# Reshaping a nanobody interface on a Knr4/Smi1-like domain

Target, a Knr4/Smi1-like domain-containing protein from *Paenibacillus elgii*: MKWKPLDSTIGEDEIRAVESEYSIQFPPLFKAFLMSYHYVSLQFDNVEVDGEYIGDCRFIELPSLSSEERLQPLDFLINAWEPLLSAGYVPFAECEDSQGPVCFDTMRRQEDGDCPVVWFLHDHLHELGEEMSRNRDYLAPCVRPIFGSFKEMMTVLCSREAAAEDTEE

Starting binder, a nanobody (VHH) of 112 residues: EVQLVESGGGLVQAGGSLRLSCVASGITIENSVMAWYRQPPGNERDWVATIYEDFILYADSVKGRFTVSRDNAKNTLYLQMNSLEPEDTATYYCWDFDTYIWGQGTLVTVSS

The predicted pose of the binder on its target:
């Protein structure tokens, strides 16, 4: 899970700059993850809720390095899906094969600063268009809730990684 | 009015141990994402460890030698440092990810 390329970690200054520029606050545990690893390219596999894959998304991909194995800018997905910010959704990952952004729902921020995690299908956002995607009411039928918080997401995904590693002991 | 106060630093021989404390006020560490960082002389701050509830993560350079813990009743975060090496010489800081508050730091010097 942890890699060690040079300049791979996202520092406090970059996180604060993005939060200030876009007027957002990331969940504290997400910031801890960004600042704790030198290189973070996480590919989550076989995400299931109640025995089913979450919608059409089989994998959740956090921001990752290009073919040069370096981190994407923290605001890469924010820029790609900028209209969602107006509706209170902050993109931080995407579903595999560019099937759409995975976002924090900052309008439902919890007392500890954590946020529910939701997913949007790329094609639904494309059909809705930029102007309508800024409006939370027009987005509501498109929202696919996947985790109640980033802590829940990491708890589920880390447990599955530990189980997979134990299969060949 | 969040405040973090580190203590417990000092001079120690290589192979020795120290326990650092970080007393918090204005936040409740039980519900917070907290970390230890260190800044070696003339260098940038390096991440040491992060704790949030049952999540505890360590940098590779300290794994197996350092242990993070907390006492919720005292609102205090600890760093137990064992098998200290000269490369561990640094000013150690505790850190809160929500408020971006640093403590004042406590200096640890490990002599050969």

Both chains are numbered sequentially, so binder positions do not follow an antibody scheme. Structures and outcomes alike are computed: the rankings reflect how good each interface is predicted to be, and no experiment stands behind them.

The modelled site on the target is mostly helical, with loop residues Y37 and D112 at its edges. It mixes greasy surface (P28, L29, A32, M35, M154) with acidic residues (E12, E19, D112) and basic ones (R16, K31, K151).

In the starting binder, CDR3 covers one side. Y100 lies against target E12, R16 and K31 and hydrogen-bonds to E19 and K31. F97 covers K31, A32 and M35, and its backbone hydrogen-bonds to K31. W95 touches E12, and D98 touches P28. In CDR2, Y52 contacts L29 and K151 and hydrogen-bonds to D112, E53 forms a salt bridge with K151, F55 meets M154 and T155, and L57 meets Y37. V33 in CDR1 sits on P28 and L29, while framework W47 rests on S36.

## Y to F at position 58, Y to R at position 100

With these CDR2 and CDR3 mutations, the variant is predicted to bind worse, and the baseline stays. Y58 has no steady contact with the target, whereas Y100 has both packing and hydrogen bonds to lose. The model gives R100 no dependable placement. A likely factor is the loss of the aromatic ring at 100, though the two mutations are not separated.

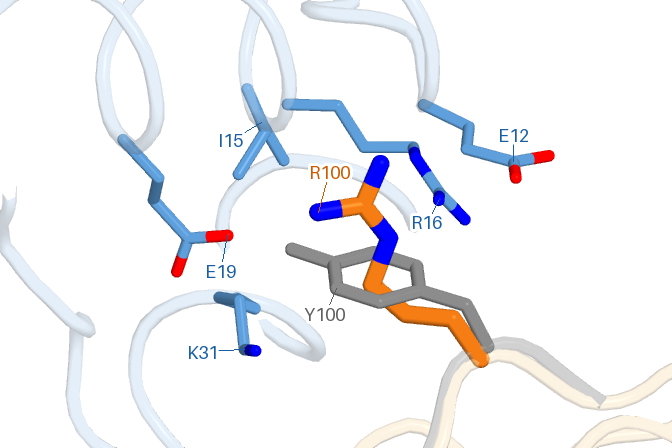
Y to R at position 100, laid onto the baseline's pose, with target residues E12, I15, R16, E19 and K31; the old side chain is gray, the new one orange and the target blue. Each close-up shows one of several predicted models, with close polar atoms joined by dashes; some don't hold up in repeat predictions, and the text doesn't count them.

## Y to M at position 52, F to Q at position 97

Changing these CDR2 and CDR3 residues together makes the modelled interaction weaker, so the baseline is kept. Y52 had touched L29 and K151 and hydrogen-bonded to D112; F97 had covered K31, A32 and M35. Neither replacement settles into a reliable pose. Glutamine is polar and has no ring, which probably suits the greasy A32 and M35 poorly.

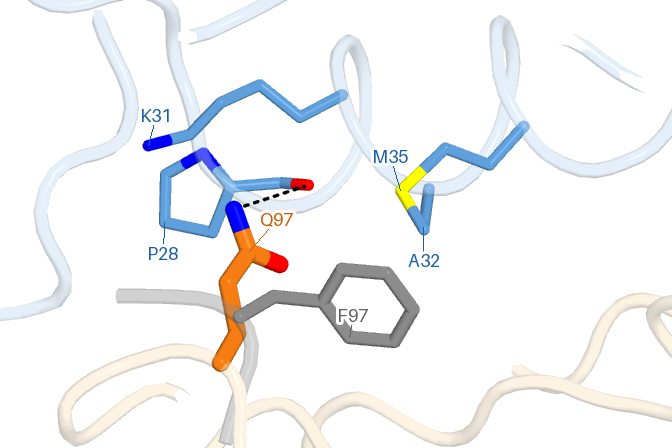
F to Q at position 97, with target residues P28, K31, A32 and M35.

## Y to W at position 52, D to N at position 98

This pair is predicted to stabilize the complex by a large margin, and both mutations enter the baseline. W52 keeps the contacts with L29 and K151, adds F33 and M154, and exchanges the hydrogen bond to D112 for one to T155. N98 stays against P28, as D98 did. There are costs: E53 loses its salt bridge with K151, and F55 loses M154. Tryptophan's larger aromatic surface may explain part of the gain, but the share due to N98 is unknown.

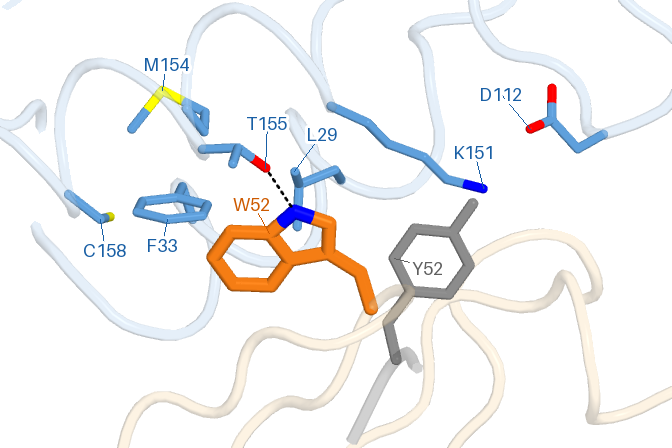
Y to W at position 52, with target residues L29, F33, D112, K151, M154, T155 and C158.

## F to S at position 97, Y to D at position 100

With both CDR3 aromatics replaced, the variant is predicted to bind far worse, and the baseline stands. F97 now also reaches P28, alongside K31, A32 and M35, and Y100 holds its original contacts. Neither S97 nor D100 can be placed with confidence. Both mutations remove a ring from the interface, a plausible reason for the drop.

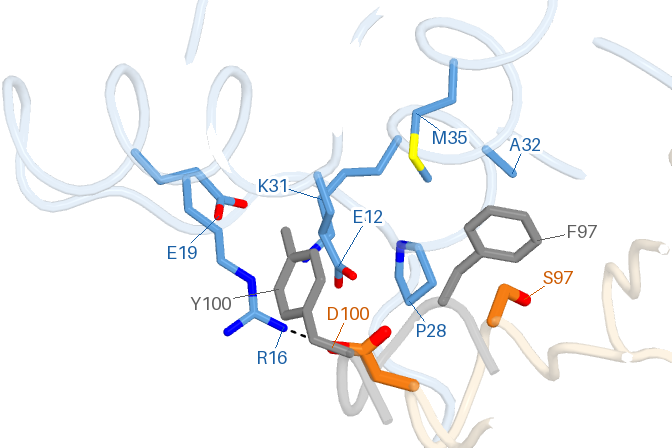
Y to D at position 100 and F to S at position 97, with target residues E12, R16, E19, P28, K31, A32 and M35.

## W to E at position 52, E to G at position 53

These neighbouring CDR2 mutations are predicted to destabilize the complex strongly; the baseline does not move. E52 still touches K151 but gives up L29, F33, M154 and the hydrogen bond to T155. It also lies near target D112 and D114, whose matching negative charge probably repels it. Position 53 makes only slight contact with K151 before and after. F55 picks up L29 and M154, evidently not enough to compensate.

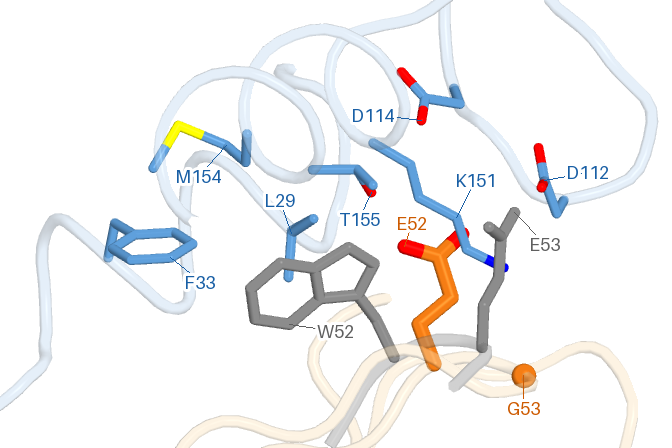
W to E at position 52 and E to G at position 53, with target residues L29, F33, D112, D114, K151, M154 and T155.

## N to W at position 31, F to Y at position 97

Here the modelled interaction gets stronger, and both mutations join the baseline. N31, in CDR1, had only grazed D112 and K151; W31 makes a hydrogen bond to K151 through its backbone. Y97 reproduces every contact of F97, including the backbone hydrogen bond to K31. Y100 gains contact with E19, while W52 loses M154 and its hydrogen bond to T155. These mixed changes do not show which mutation helps.

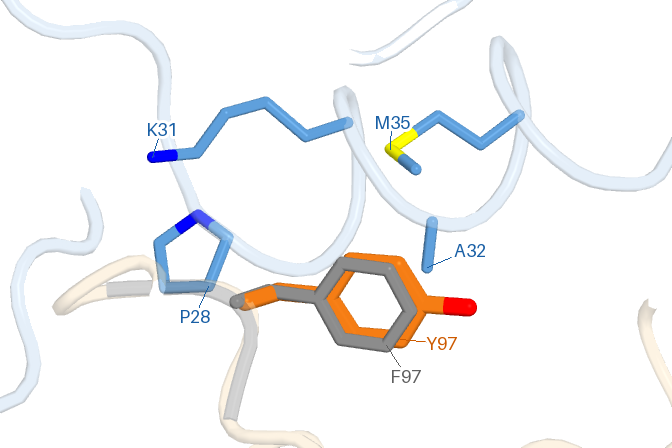
F to Y at position 97, with target residues P28, K31, A32 and M35.

## A to H at position 59, Y to R at position 97

Together, these CDR2 and CDR3 mutations leave the variant predicted to bind far worse, and the baseline is unchanged. A59 only brushes Y37, while Y97 is a central contact over P28, K31, A32 and M35. Neither new residue has a trustworthy position. Arginine removes the ring and brings positive charge towards K31, a probable handicap.

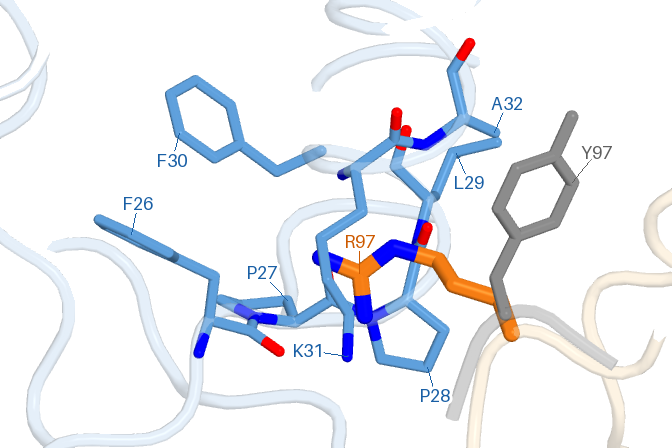
Y to R at position 97, laid onto the baseline's pose, with target residues F26, P27, P28, L29, F30, K31 and A32.

## W to N at position 31, W to D at position 52, I to L at position 56

This triple variant comes out level with the baseline in predicted binding, so nothing is carried forward. N31 loses the backbone hydrogen bond to K151. D52 gives up F33 but keeps L29 and forms a salt bridge with K151, while F55 gains L29, F33 and M154. Position 56 has no steady contact either way. Opposite charge at K151 may offset the lost tryptophan surface.

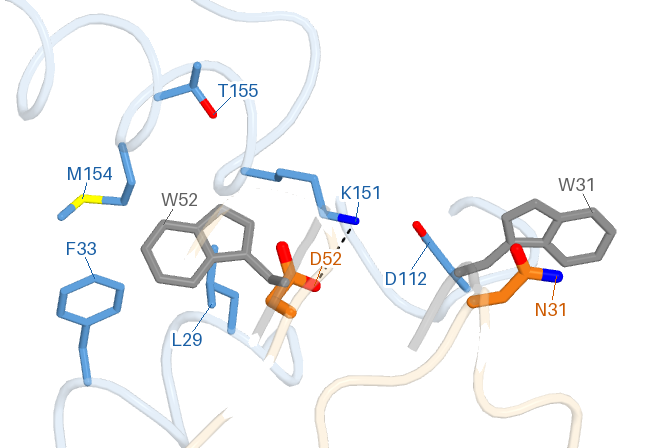
W to D at position 52 and W to N at position 31, with target residues L29, F33, D112, K151, M154 and T155.

## S to H at position 32, W to D at position 52, I to L at position 56

With W31 kept this time, the variant is predicted to bind better, and all three mutations enter the baseline. D52 again pairs with K151, E53 regains its own salt bridge there, and F55 gains L29 and M154 while losing T155. W31 loses its backbone hydrogen bond. Two acids facing one lysine is a reasonable source of the gain. H32 and L56 have no steady contact, so their roles stay unexplained.

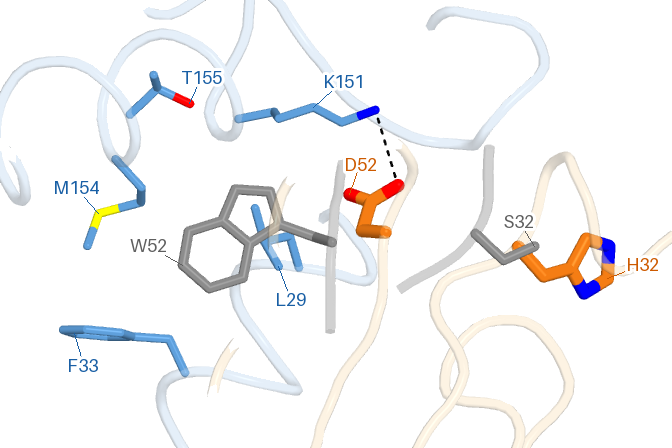
W to D at position 52 and S to H at position 32, with target residues L29, F33, K151, M154 and T155.

## V to W at position 33, E to W at position 53

Placing tryptophan at both sites is predicted to destabilize the complex sharply, and the baseline remains. V33 fits against P28 and L29, and E53 holds its salt bridge with K151. Neither tryptophan has a dependable pose. At 53, at least, the charge that pairs with K151 is gone, which likely hurts.

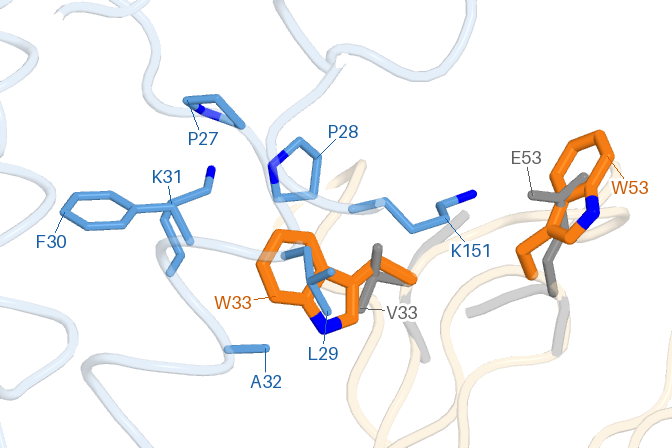
V to W at position 33 and E to W at position 53, laid onto the baseline's pose, with target residues P27, P28, L29, F30, K31, A32 and K151.

## Y to L at position 97, Y to R at position 100

Changing both CDR3 tyrosines makes the modelled interaction much weaker; the baseline holds. Y97 spans P28, K31, A32 and M35, and Y100 spans E12, R16, E19 and K31 with hydrogen bonds to E19 and K31. The replacements have no reliable placement. Two rings are lost at once, the likeliest common cause.

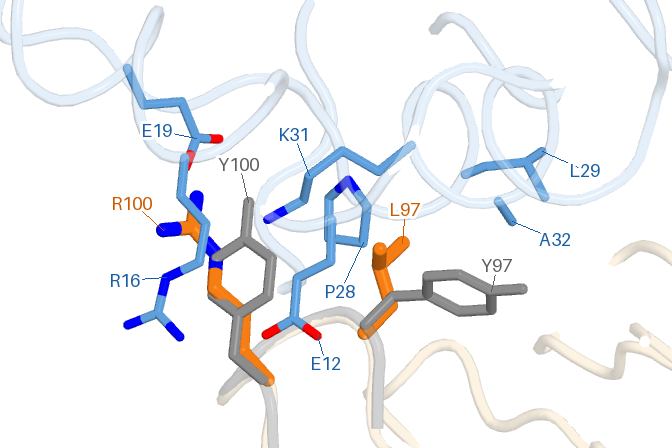
Y to R at position 100 and Y to L at position 97, laid onto the baseline's pose, with target residues E12, R16, E19, P28, L29, K31 and A32.

## E to D at position 53, Y to R at position 97

This combination is predicted to bind far worse, leaving the baseline in place. D53 preserves the negative charge of E53 on a shorter side chain, while R97 again sets positive charge near K31 in place of a ring. The second change looks the more disruptive, but neither residue is confidently placed and the pair is not separated.

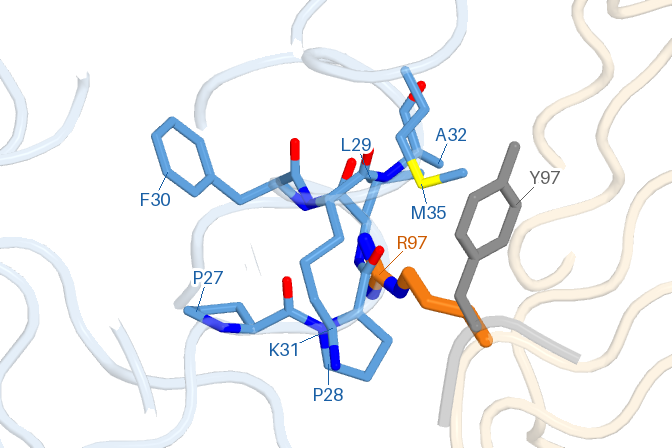
Y to R at position 97, laid onto the baseline's pose, with target residues P27, P28, L29, F30, K31, A32 and M35.

## D to S at position 52, N to P at position 98, Y to Q at position 100

With all three in place, the complex is predicted to be heavily destabilized, and the baseline stays. D52 had its salt bridge with K151, N98 a side-chain hydrogen bond to the backbone of D112, and Y100 its full set of contacts. None of the new residues is placed reliably. Serine has no charge for K151 and proline no side-chain amide, so several interactions probably fail together.

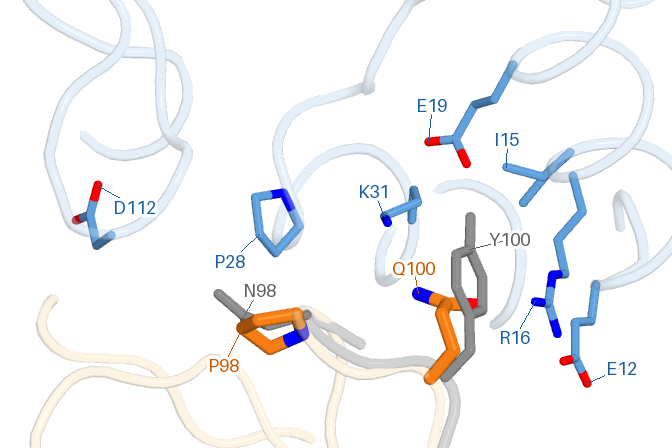
Y to Q at position 100 and N to P at position 98, laid onto the baseline's pose, with target residues E12, I15, R16, E19, P28, K31 and D112.

## T to W at position 50, Y to Q at position 100

These mutations make the modelled interaction far weaker, and the baseline is retained. T50, in CDR2, only skims A32 and S36, so there is little contact to lose there; Y100 has much more. Neither substitute has a firm pose. Glutamine is polar like tyrosine but lacks its ring, which may matter against E12, R16, E19 and K31.

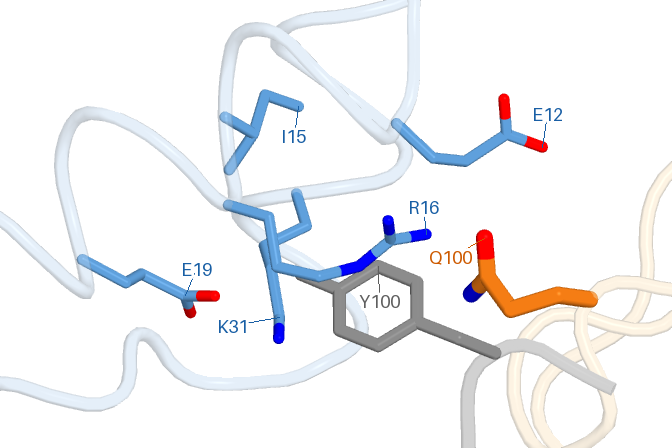
Y to Q at position 100, with target residues E12, I15, R16, E19 and K31.

## E to P at position 53, Y to L at position 97

This variant is predicted to bind far worse, and the baseline is not replaced. P53 merely grazes K151, losing the salt bridge; D54 forms one instead, but D52 no longer packs there. L97 still covers K31, A32 and M35, yet loses P28 and the backbone hydrogen bond to K31. Leucine is greasy but smaller than tyrosine and ringless, which may account for the thinner contact.

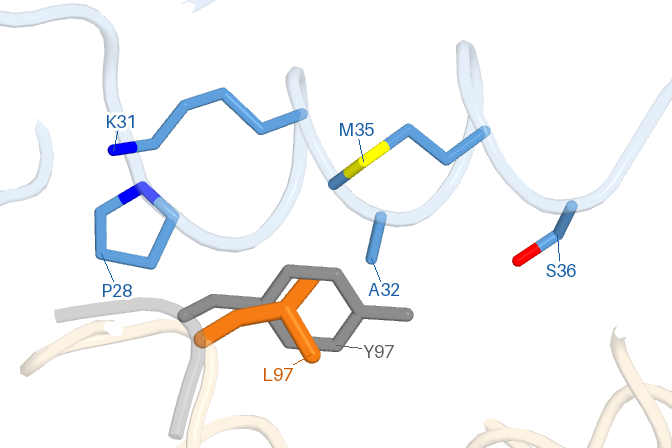
Y to L at position 97, with target residues P28, K31, A32, M35 and S36.

## The final design

The last baseline is the best design overall, predicted to bind far better than the starting binder. It carries W31, H32, D52, L56, Y97 and N98: EVQLVESGGGLVQAGGSLRLSCVASGITIEWHVMAWYRQPPGNERDWVATIDEDFLLYADSVKGRFTVSRDNAKNTLYLQMNSLEPEDTATYYCWDYNTYIWGQGTLVTVSS

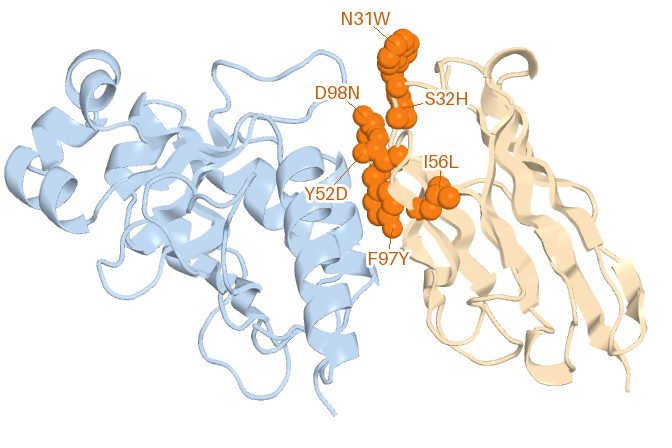
The whole final complex, with the target pale blue, the binder pale orange and the side chains that differ from the start shown as orange spheres.

## What this target wants from a binder

The predictions favor tyrosine at binder position 100, where it meets target E12, R16, E19 and K31. Arginine, aspartate and glutamine all accompany weaker predictions there. At 97 they favor an aromatic, phenylalanine or tyrosine, over P28, K31, A32 and M35; glutamine, serine, arginine and leucine all fare worse. Each of these losses comes with another mutation, but the pattern recurs across different partners.

Around K151, acidic side chains look useful. Position 52 accepts tryptophan or aspartate, while glutamate, tried only alongside G53, sits near D112 and D114 and does poorly. Glutamate is the best-supported choice at 53: glycine, tryptophan, aspartate and proline all appear in weaker variants, though never alone.

Asparagine at 98 can reach the backbone of D112, and valine at 33 suits P28 and L29; evidence for both comes only from combined mutations. W47, F55, L57 and W95 add largely greasy or aromatic contacts and are never varied. The benefits of W31, H32 and L56 remain unresolved.

What the predictions advise against is stripping the rings from 97 and 100, putting positive charge beside K31, or removing the acids that face K151.